Prefoldin Subunit 4 and a Two-Helix Minibinder: Nineteen Trials

The target is prefoldin subunit 4 from Trypanosoma, possibly one domain of it.

Target sequence: MSLLKGKEVEVTQDDQRRICIFARMHRRRKELTATITRLKEQAAKLSDASDELMIADGAMYLFGETFVAIDNDEAGEWLAKEQAQLQRDQETTEEELKLVESQLSDLKAKLYASLGSQVYLEDE

Starting binder: MSKLEEVDEELDEAMDEWFELLENGNASQKDYLKMIKRLFGIFDKLDKAFEEEEERRRRRRRRRR

Structure prediction before any mutation:
């Protein structure tokens, strides 16, 4: 009987740390996914506002008695600048999400390499 | 409740038990291994649930066109 077959499983401190880091990275993954959803919703609202401004052409200023003095060109510039900022924030957030997903995959692979055969053999 | 939300609840419960196990001075190596086996199953479920959520999101976008 070999020592390898009779030895008790040993969960190392690195294994314990990787589990905790995985949970933390998954929490970050959830945060980034929620942020991306919010940014996309905001971008859609700005796109709708920009379309309304193009259609309204002065006659559709719906602030009641046509009280707003902001001209359409100035509003269009503000919307365009905000849309550009949202696009950059979305790109940055998606890049970070990809890194977090890569980290999650790497952590899982290292845990499986360390413990995978022993985990599957003890199905209780 | 979405499948992702269900798996996230499983993960939260398992992590709570994991931290209790770490604080328990009487935990054995087999106790750790059983908990890690459960966590491995949850990790696989998370990957599947995220893939399903991403596919659902893509389908909703195609419908808007």
């Amino acid at each position: 009987m070999s020592l390898l077959k009779g030895k008790e499983v040993e969960v190392t401190q690195d294994d314990q740390r990787r589990i905790c880091i995985f949970a933390r990275m998954h929490r970050r993954r959830k945060e980034l996914t929620a942020t991306i959803t919010r940014l996309k919703e905001q971008a859609a609202k700005l796109s709708d506002a920009s379309d309304e401004l193009m259609i309204a052409d002065g006659a559709m200023y719906l602030f009641g008695e046509t009280f707003v003095a902001i001209d359409n060109d100035e509003a269009g510039e503000w919307l365009a600048k905000e849309q550009a900022q949202l696009q950059r924030d979305q790109e940055t957030t998606e890049e970070e999400l990809k890194l977090v997903e890569s980290q999650l995959s790497d952590l899982k692979a290292k845990l499986y390499a360390s413990l995978g055969s022993q985990v599957y053999l003890e199905d209780e | 409740m979405s499948k992702l939300e269900e798996v996230d609840e499983e993960l939260d419960e398992a992590m709570d038990e994991w931290f209790e196990l770490l604080e328990n001075g009487n935990a054995s190596q087999k106790d750790y291994l059983k908990m890690i086996k459960r966590l491995f199953g949850i990790f696989d479920k998370l990957d599947k649930a995220f893939e399903e959520e991403e596919e659902r999101r893509r389908r909703r976008r195609r419908r808007r066109r």

Nobody has measured binding here; the structures and the effects described alike are computed by a structure prediction model.

1. Introduce Leu33Gln and Lys37Arg, both early in the binder's helix 2, and what you get is a predicted decline in binding relative to the parent sequence, here the starting binder. Leu33 packs against target Val9, Val119 and Glu122; Gln33 keeps only Val9. Lys37 touches Val119 and forms a salt bridge with Asp123, while Arg37 keeps Val119 alone. A polar glutamine probably suits the valines less well, but the two swaps are not separated. The parent sequence stays.

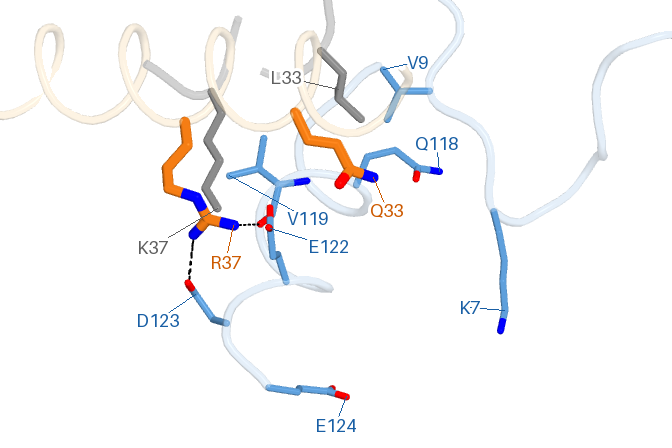
Close-up of Leu33Gln and Lys37Arg near target Val9, Val119, Glu122 and Asp123, with the old side chains gray, the new ones orange and the target's residues blue. The close-ups each come from a single predicted structure, whose polar contacts are dashed; the text goes by what most predictions agree on, which may be fewer bonds.

2. Phe19His in helix 1 with Arg61Glu near the end of helix 2, against the target: predicted favorable. Phe19 packs on target Cys20, and His19 makes only slight contact there. Arg61 sits near target Lys40, positive facing positive; Glu61 forms a salt bridge with that lysine. The reversed charge is the likelier source of the gain, though the pair was tried only together. Both swaps are carried forward into the new parent sequence.

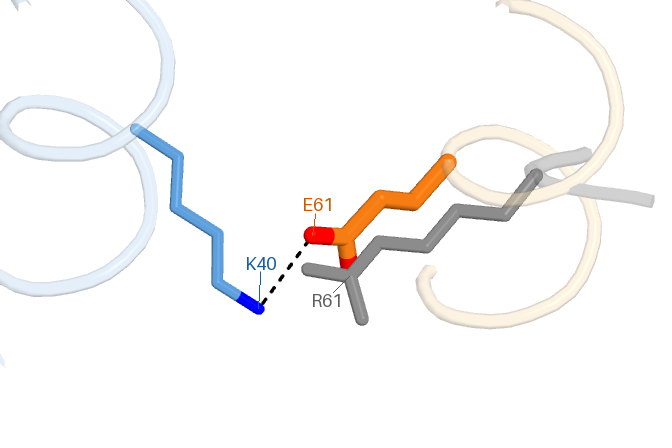
Close-up of Arg61Glu beside target Lys40.

3. In the presence of Leu46Phe and Phe50Gln, both in the middle of helix 2, binding to the target appears greatly diminished in the prediction. Leu46 rests on target His26, and Phe50 covers Arg29, Lys30 and Thr33. Neither replacement holds a steady contact, and the whole binder settles differently on the target. Losing the large nonpolar ring at position 50 may be part of the cause. The parent sequence stays.

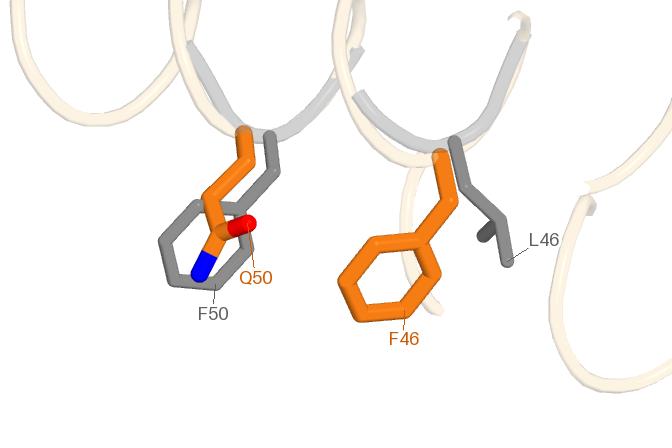
Close-up of Leu46Phe and Phe50Gln, the old binder laid onto the new pose, with no target residue close enough to be drawn.

4. Incorporating Glu5Asp, near the start of helix 1, and Phe50Gln is predicted to reduce affinity sharply. Position 5 has no steady contact with the target before or after. Gln50 keeps target Arg29 but gives up Lys30 and Thr33, and the salt bridge from the binder's Asp47 to Arg29 disappears. Glutamine is polar and lacks phenylalanine's broad nonpolar face, which plausibly matters here. The parent sequence stays.

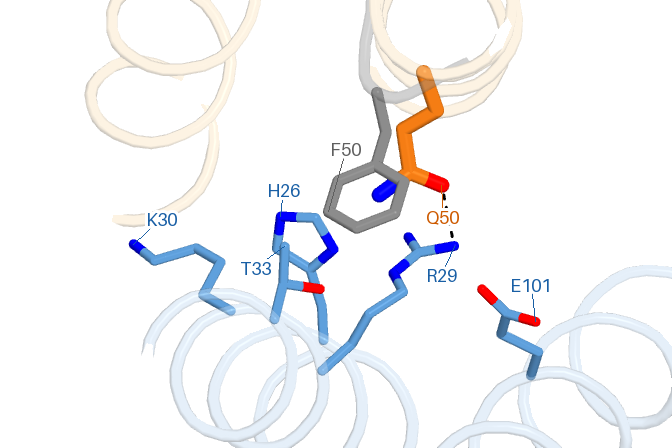
Close-up of Phe50Gln near target Arg29, Lys30 and Thr33.

5. Binding after Asp12Ser in helix 1 and Leu39Ser in helix 2 is much weaker, by prediction. Asp12 lies loosely near target Arg27, and Ser12 has no steady contact. Leu39 packs on target Ile19, and Ser39 still touches it, but with a smaller, more polar side chain that probably fills the nonpolar spot poorly. The contact between the binder's Lys37 and target Asp123 also goes. The parent sequence stays.

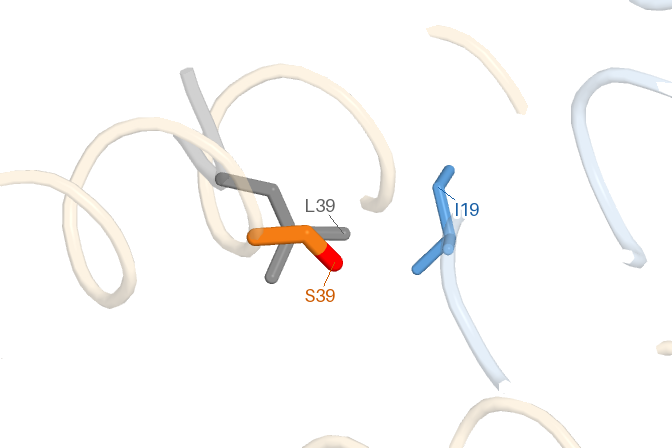
Close-up of Leu39Ser beside target Ile19.

6. According to the prediction, Leu46Asn with Phe50His makes the binder far worse at holding the target. Asn46 leaves target His26 and comes only loosely near Lys108. His50 has no steady contact where Phe50 covers Arg29, Lys30 and Thr33. The binder also shifts its pose. Histidine is still a ring, but a smaller and more polar one, which may not be enough here. The parent sequence stays.

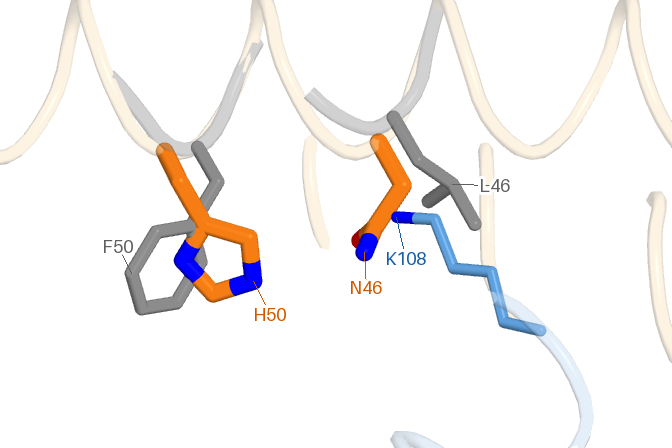
Close-up of Leu46Asn and Phe50His near target Lys108, the old binder laid onto the new pose.

7. Introduce Arg57Tyr and Glu61Leu, both toward the end of helix 2, and what you get is a predicted decline in binding. Arg57 hydrogen-bonds to target Thr37; Tyr57 packs on Lys40 instead. Glu61 has its salt bridge with Lys40, and Leu61 makes no steady contact. An uncharged leucine cannot replace that charge pairing, a likely part of the loss. The parent sequence stays.

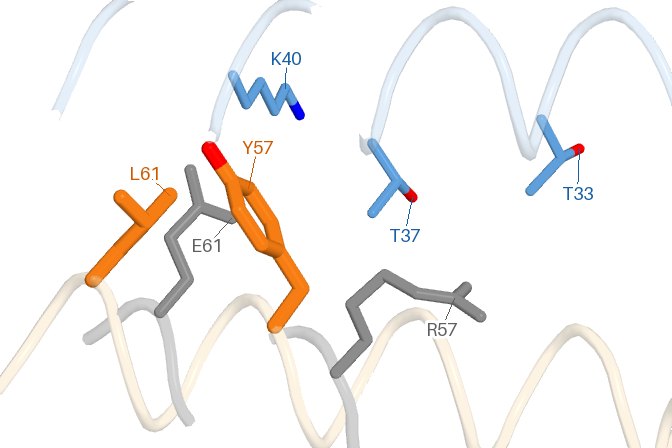
Close-up of Arg57Tyr and Glu61Leu near target Thr37 and Lys40.

8. Asp8Ser in helix 1 with Gln29Ser at the start of helix 2, against the target: no appreciable effect predicted. Asp8 hydrogen-bonds to target His26 and bridges to Lys30; Ser8 keeps only the hydrogen bond. Gln29 hovers near Gly6, Glu8 and Val9, whereas Ser29 hydrogen-bonds to Glu8 and packs on Val9. The gains at 29 may offset the loss at 8. The parent sequence stays.

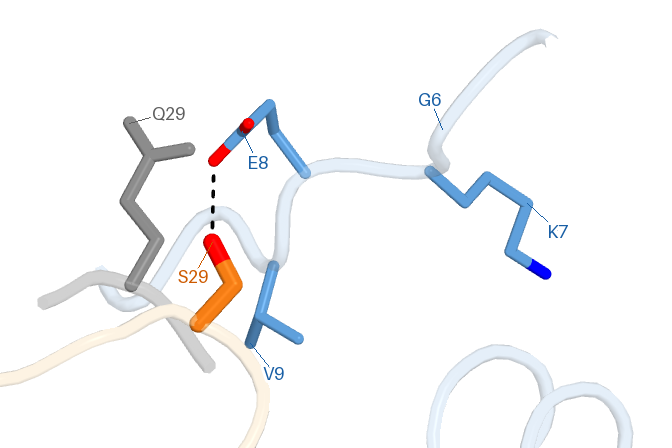
Close-up of Gln29Ser near target Glu8 and Val9.

9. In the presence of Leu33Phe and Phe50Ala, binding to the target appears greatly diminished in the prediction. Phe33 gains contacts, reaching target Val9, Val11, Gln118 and Val119, where Leu33 now touches only Glu122. Ala50, however, is too small to keep any steady contact, and the pose shifts. More contact at 33 evidently does not rescue the pair, and the missing bulk at 50 is a reasonable suspect. The parent sequence stays.

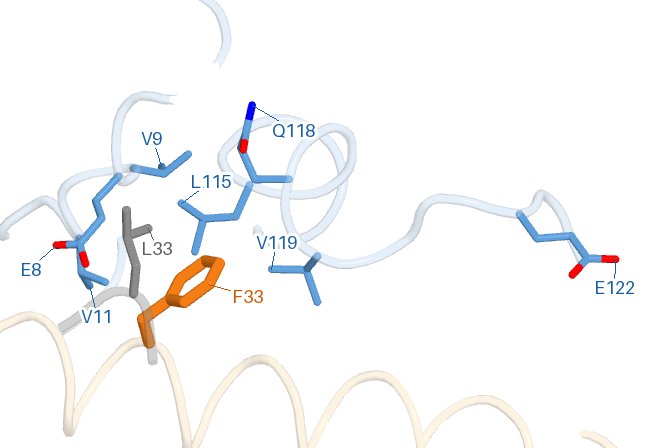
Close-up of Leu33Phe among target Val9, Val11, Gln118 and Val119.

10. Incorporating Phe50Glu and Arg57His is predicted to reduce affinity sharply. Glu50 does form a salt bridge with target Arg29, but it loses Lys30 and Thr33 and sits near the like-charged Glu101. His57 drops the hydrogen bond to Thr37. Salt bridges from the binder's Asp8 and Lys37 vanish too. One new charge pair apparently does not make up for the lost nonpolar ring and other contacts. The parent sequence stays.

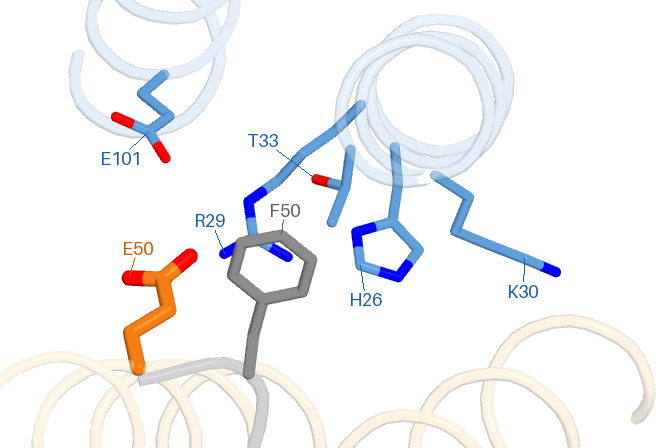
Close-up of Phe50Glu near target Arg29, Lys30, Thr33 and Glu101.

11. Binding after Gln29Leu and Phe40Tyr, the latter in the middle of helix 2, is much weaker, by prediction. Leu29 packs on target Glu8. Phe40 lies against Leu111, Tyr112, Leu115 and Val119; Tyr40 keeps only the two leucines, though its side chain gains a hydrogen bond to the backbone of Leu111. Tyrosine's added hydroxyl may sit badly in this largely nonpolar patch. The parent sequence stays.

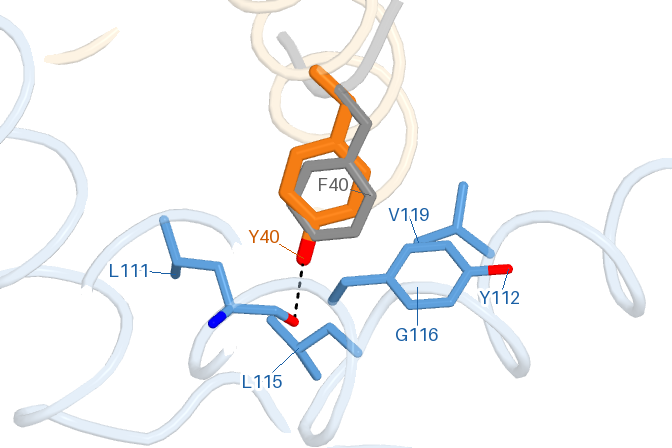
Close-up of Phe40Tyr among target Leu111, Tyr112, Leu115 and Val119.

12. According to the prediction, Phe50Lys with Arg57Gln makes the binder far worse at holding the target. Lys50 brings a positive charge up to target Arg29, and Gln57 loses contact with Thr37. The pose shifts, and the binder's Asp8, Asp44 and Asp47 lose salt bridges to Lys30, Lys108 and Arg29. Repulsion between like charges probably adds to the loss of the ring. The parent sequence stays.

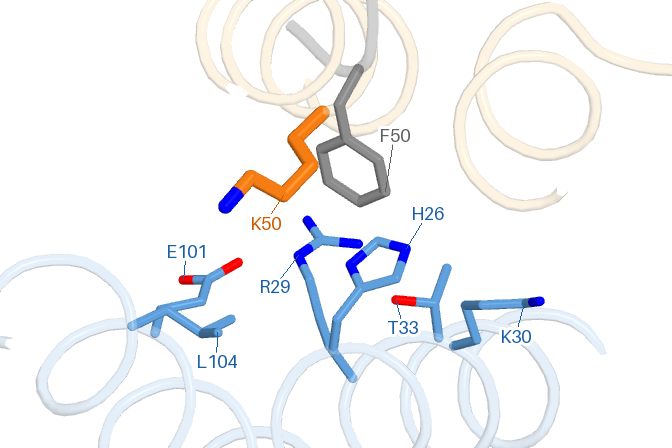
Close-up of Phe50Lys near target Arg29, Lys30 and Thr33.

13. Introduce Phe43Leu, in the middle of helix 2, and Arg57Ser, and what you get is a steep predicted decline in binding. Leu43 still packs on target Phe22 and also reaches Lys108, so its contacts do not account for the drop. Ser57, short and uncharged, loses Arg57's hydrogen bond to Thr37, which may contribute. The binder's Phe50 also lets go of Lys30. The parent sequence stays.

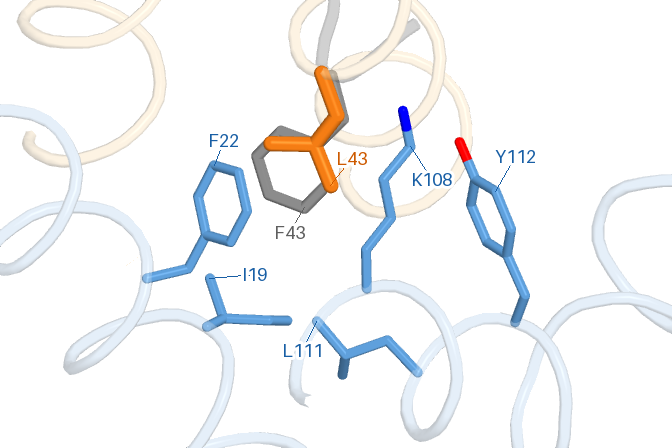
Close-up of Phe43Leu near target Phe22 and Lys108.

14. Glu5Asp with Leu46Phe, against the target: predicted favorable. Asp5 now forms a salt bridge with target Lys30. Phe46 keeps His26 and adds Lys30, plausibly because its larger ring covers more surface than leucine. Elsewhere on helix 1, Leu4 packs on Lys30, and Asp8 and Asp12 bridge to Arg27. Some contacts fade, including Asp8's hydrogen bond to His26. The credit belongs to the pair, and both swaps are carried forward into the new parent sequence.

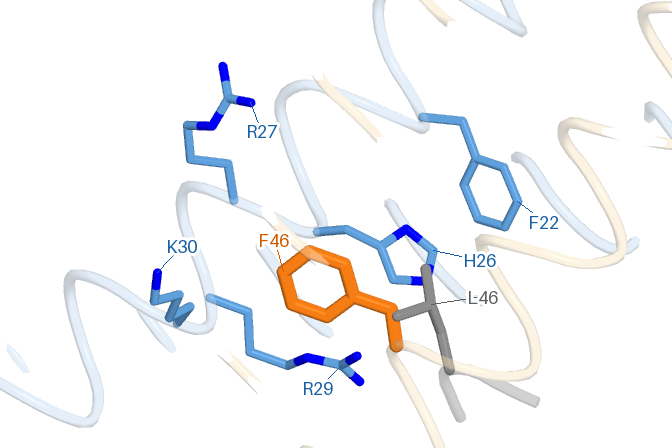
Close-up of Leu46Phe near target His26 and Lys30.

15. In the presence of Leu22Met, at the end of helix 1, and Arg57Gln, binding to the target appears greatly diminished in the prediction. Met22 keeps target Gln16 and adds Val11. Arg57 packs on Thr37 despite lying near the like-charged Lys40; Gln57 has only a loose hold on either. Several neighboring contacts rearrange, some gained and some lost, and together they do not clearly explain so large a drop. The parent sequence stays.

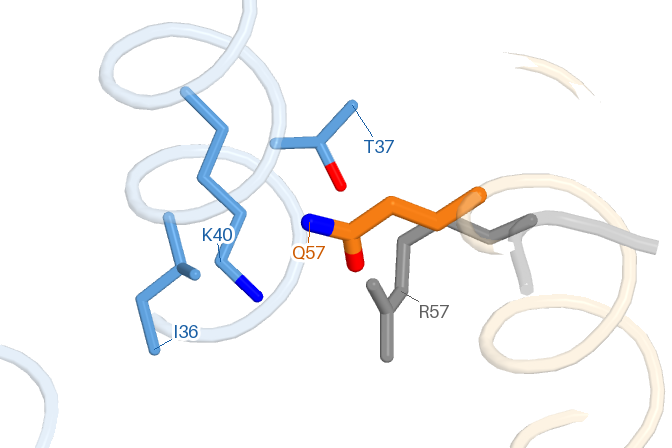
Close-up of Arg57Gln near target Thr37 and Lys40.

16. Incorporating Gln29Leu and Phe50Gln is predicted to reduce affinity sharply. Gln29 packs on target Glu10 and its side chain hydrogen-bonds to the backbone of Val11; Leu29 cannot form that bond and packs on Val9. Phe50 covers Arg29 and Thr33, while Gln50 only strays near Glu101. The pose shifts as well. Lost nonpolar cover at 50 again looks relevant. The parent sequence stays.

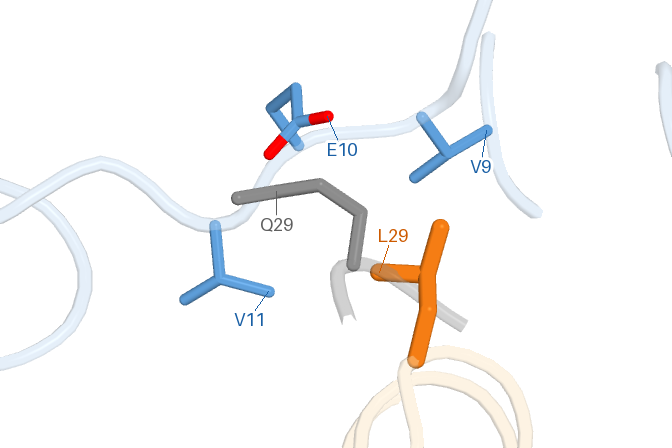
Close-up of Gln29Leu near target Val9, Glu10 and Val11.

17. Binding after Phe50Gln and Arg57Gln is much weaker, by prediction. Gln50 keeps only a faint touch on target Arg29 and loses Thr33, and Gln57 has no steady contact where Arg57 packs on Thr37. The binder's Asp47 also loses its hydrogen bond to His26. Two shorter, uncharged polar side chains probably cover this stretch of the target too thinly. The parent sequence stays.

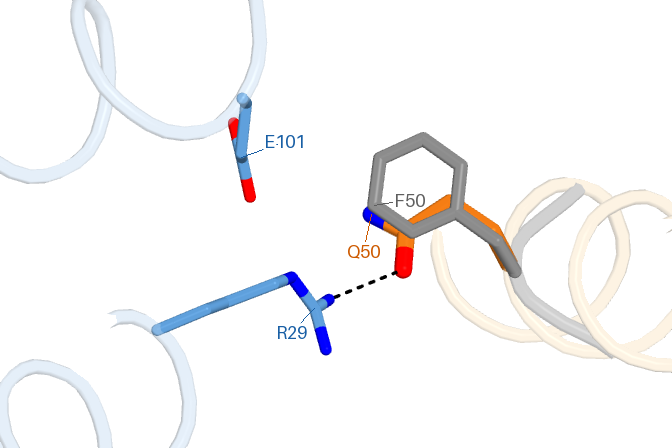
Close-up of Phe50Gln near target Arg29 and Glu101, the old binder laid onto the new pose.

18. According to the prediction, Lys37Arg with Phe50Gln makes the binder far worse at holding the target. Arg37 packs on target Val119, a firmer contact than Lys37 has. Gln50 keeps Arg29 and even hydrogen-bonds to Thr33, yet the pair fares badly. A hydrogen bond seems a poor trade for the nonpolar ring. The binder's Arg57 also comes away from Thr37. The parent sequence stays.

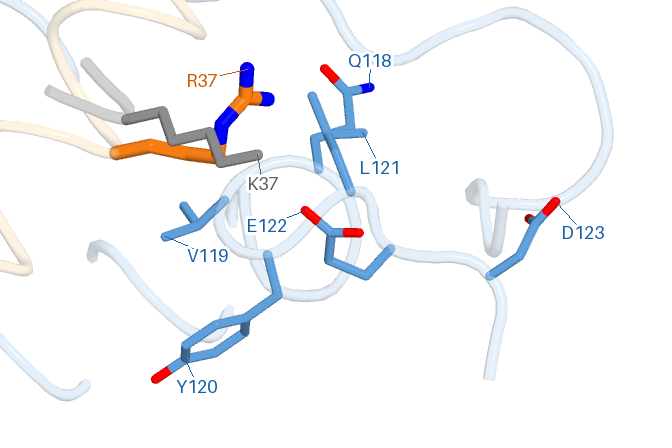
Close-up of Lys37Arg near target Val119, Glu122 and Asp123.

19. Introduce Asp8Arg and Phe40Asp and what you get is a steep predicted decline in binding. Asp8 bridges to target Arg27 and Lys30, and Phe40 packs on Leu111, Tyr112 and Val119. With both swapped, the model cannot place the binder reliably, so no new contacts can be read. Arginine would put positive charge near positive charge, and aspartate would put a charge in a largely nonpolar patch; either could do harm. The parent sequence stays.

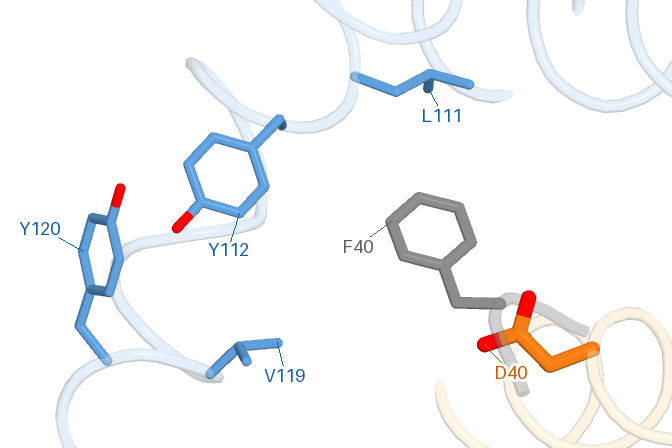
Close-up of Phe40Asp near target Leu111, Tyr112 and Val119.

The best design overall is therefore the one from trial 14, carrying Glu5Asp, Phe19His, Leu46Phe and Arg61Glu. It is predicted to bind far more strongly than the starting binder.

Final binder: MSKLDEVDEELDEAMDEWHELLENGNASQKDYLKMIKRLFGIFDKFDKAFEEEEERRRRRERRRR

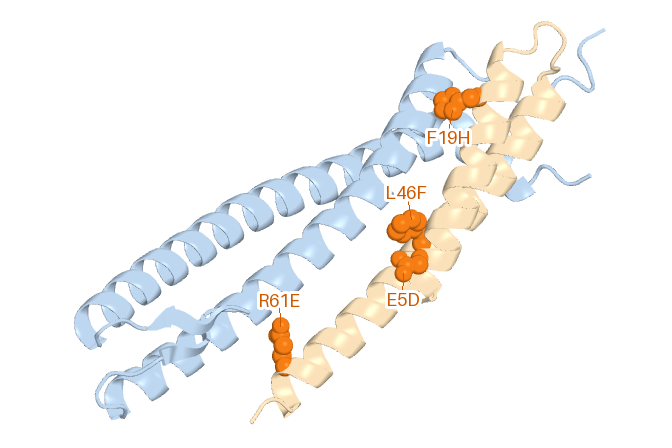
The whole final complex, with the target pale blue, the binder pale orange and the side chains that differ from the start shown as orange spheres.

What does this target want from a binder? The predictions favor a large nonpolar ring at position 50, over target Arg29 and Thr33. Glutamine, histidine, alanine, glutamate and lysine all appear there in sharply weaker designs, always with a second swap, and no other large nonpolar residue was tried. Position 40 favors phenylalanine against Leu111, Tyr112 and Val119; tyrosine and aspartate both accompany large losses. At 46, phenylalanine belongs to a favorable pair while Phe50 is present, but not when 50 becomes glutamine.

The target's Arg27, Arg29, Lys30 and Lys40 make a positive surface that favors acidic partners: Asp5, Asp8 and Asp12 on helix 1, Asp47 and Glu61 on helix 2. Single contacts there can be dispensable, since Asp8Ser with Gln29Ser changes little. Arg57 is the exception to the charge rule: it lies near Lys40, yet tyrosine, histidine, glutamine and serine all appear in weaker pairs, so keeping it is the safer choice.

Leucine is the cautious choice at 33 and 39, facing valines and Ile19, though the swaps there were never isolated. Avoid trading nonpolar cover for a lone hydrogen bond or salt bridge, and avoid adding positive charge beside the target's arginines and lysines.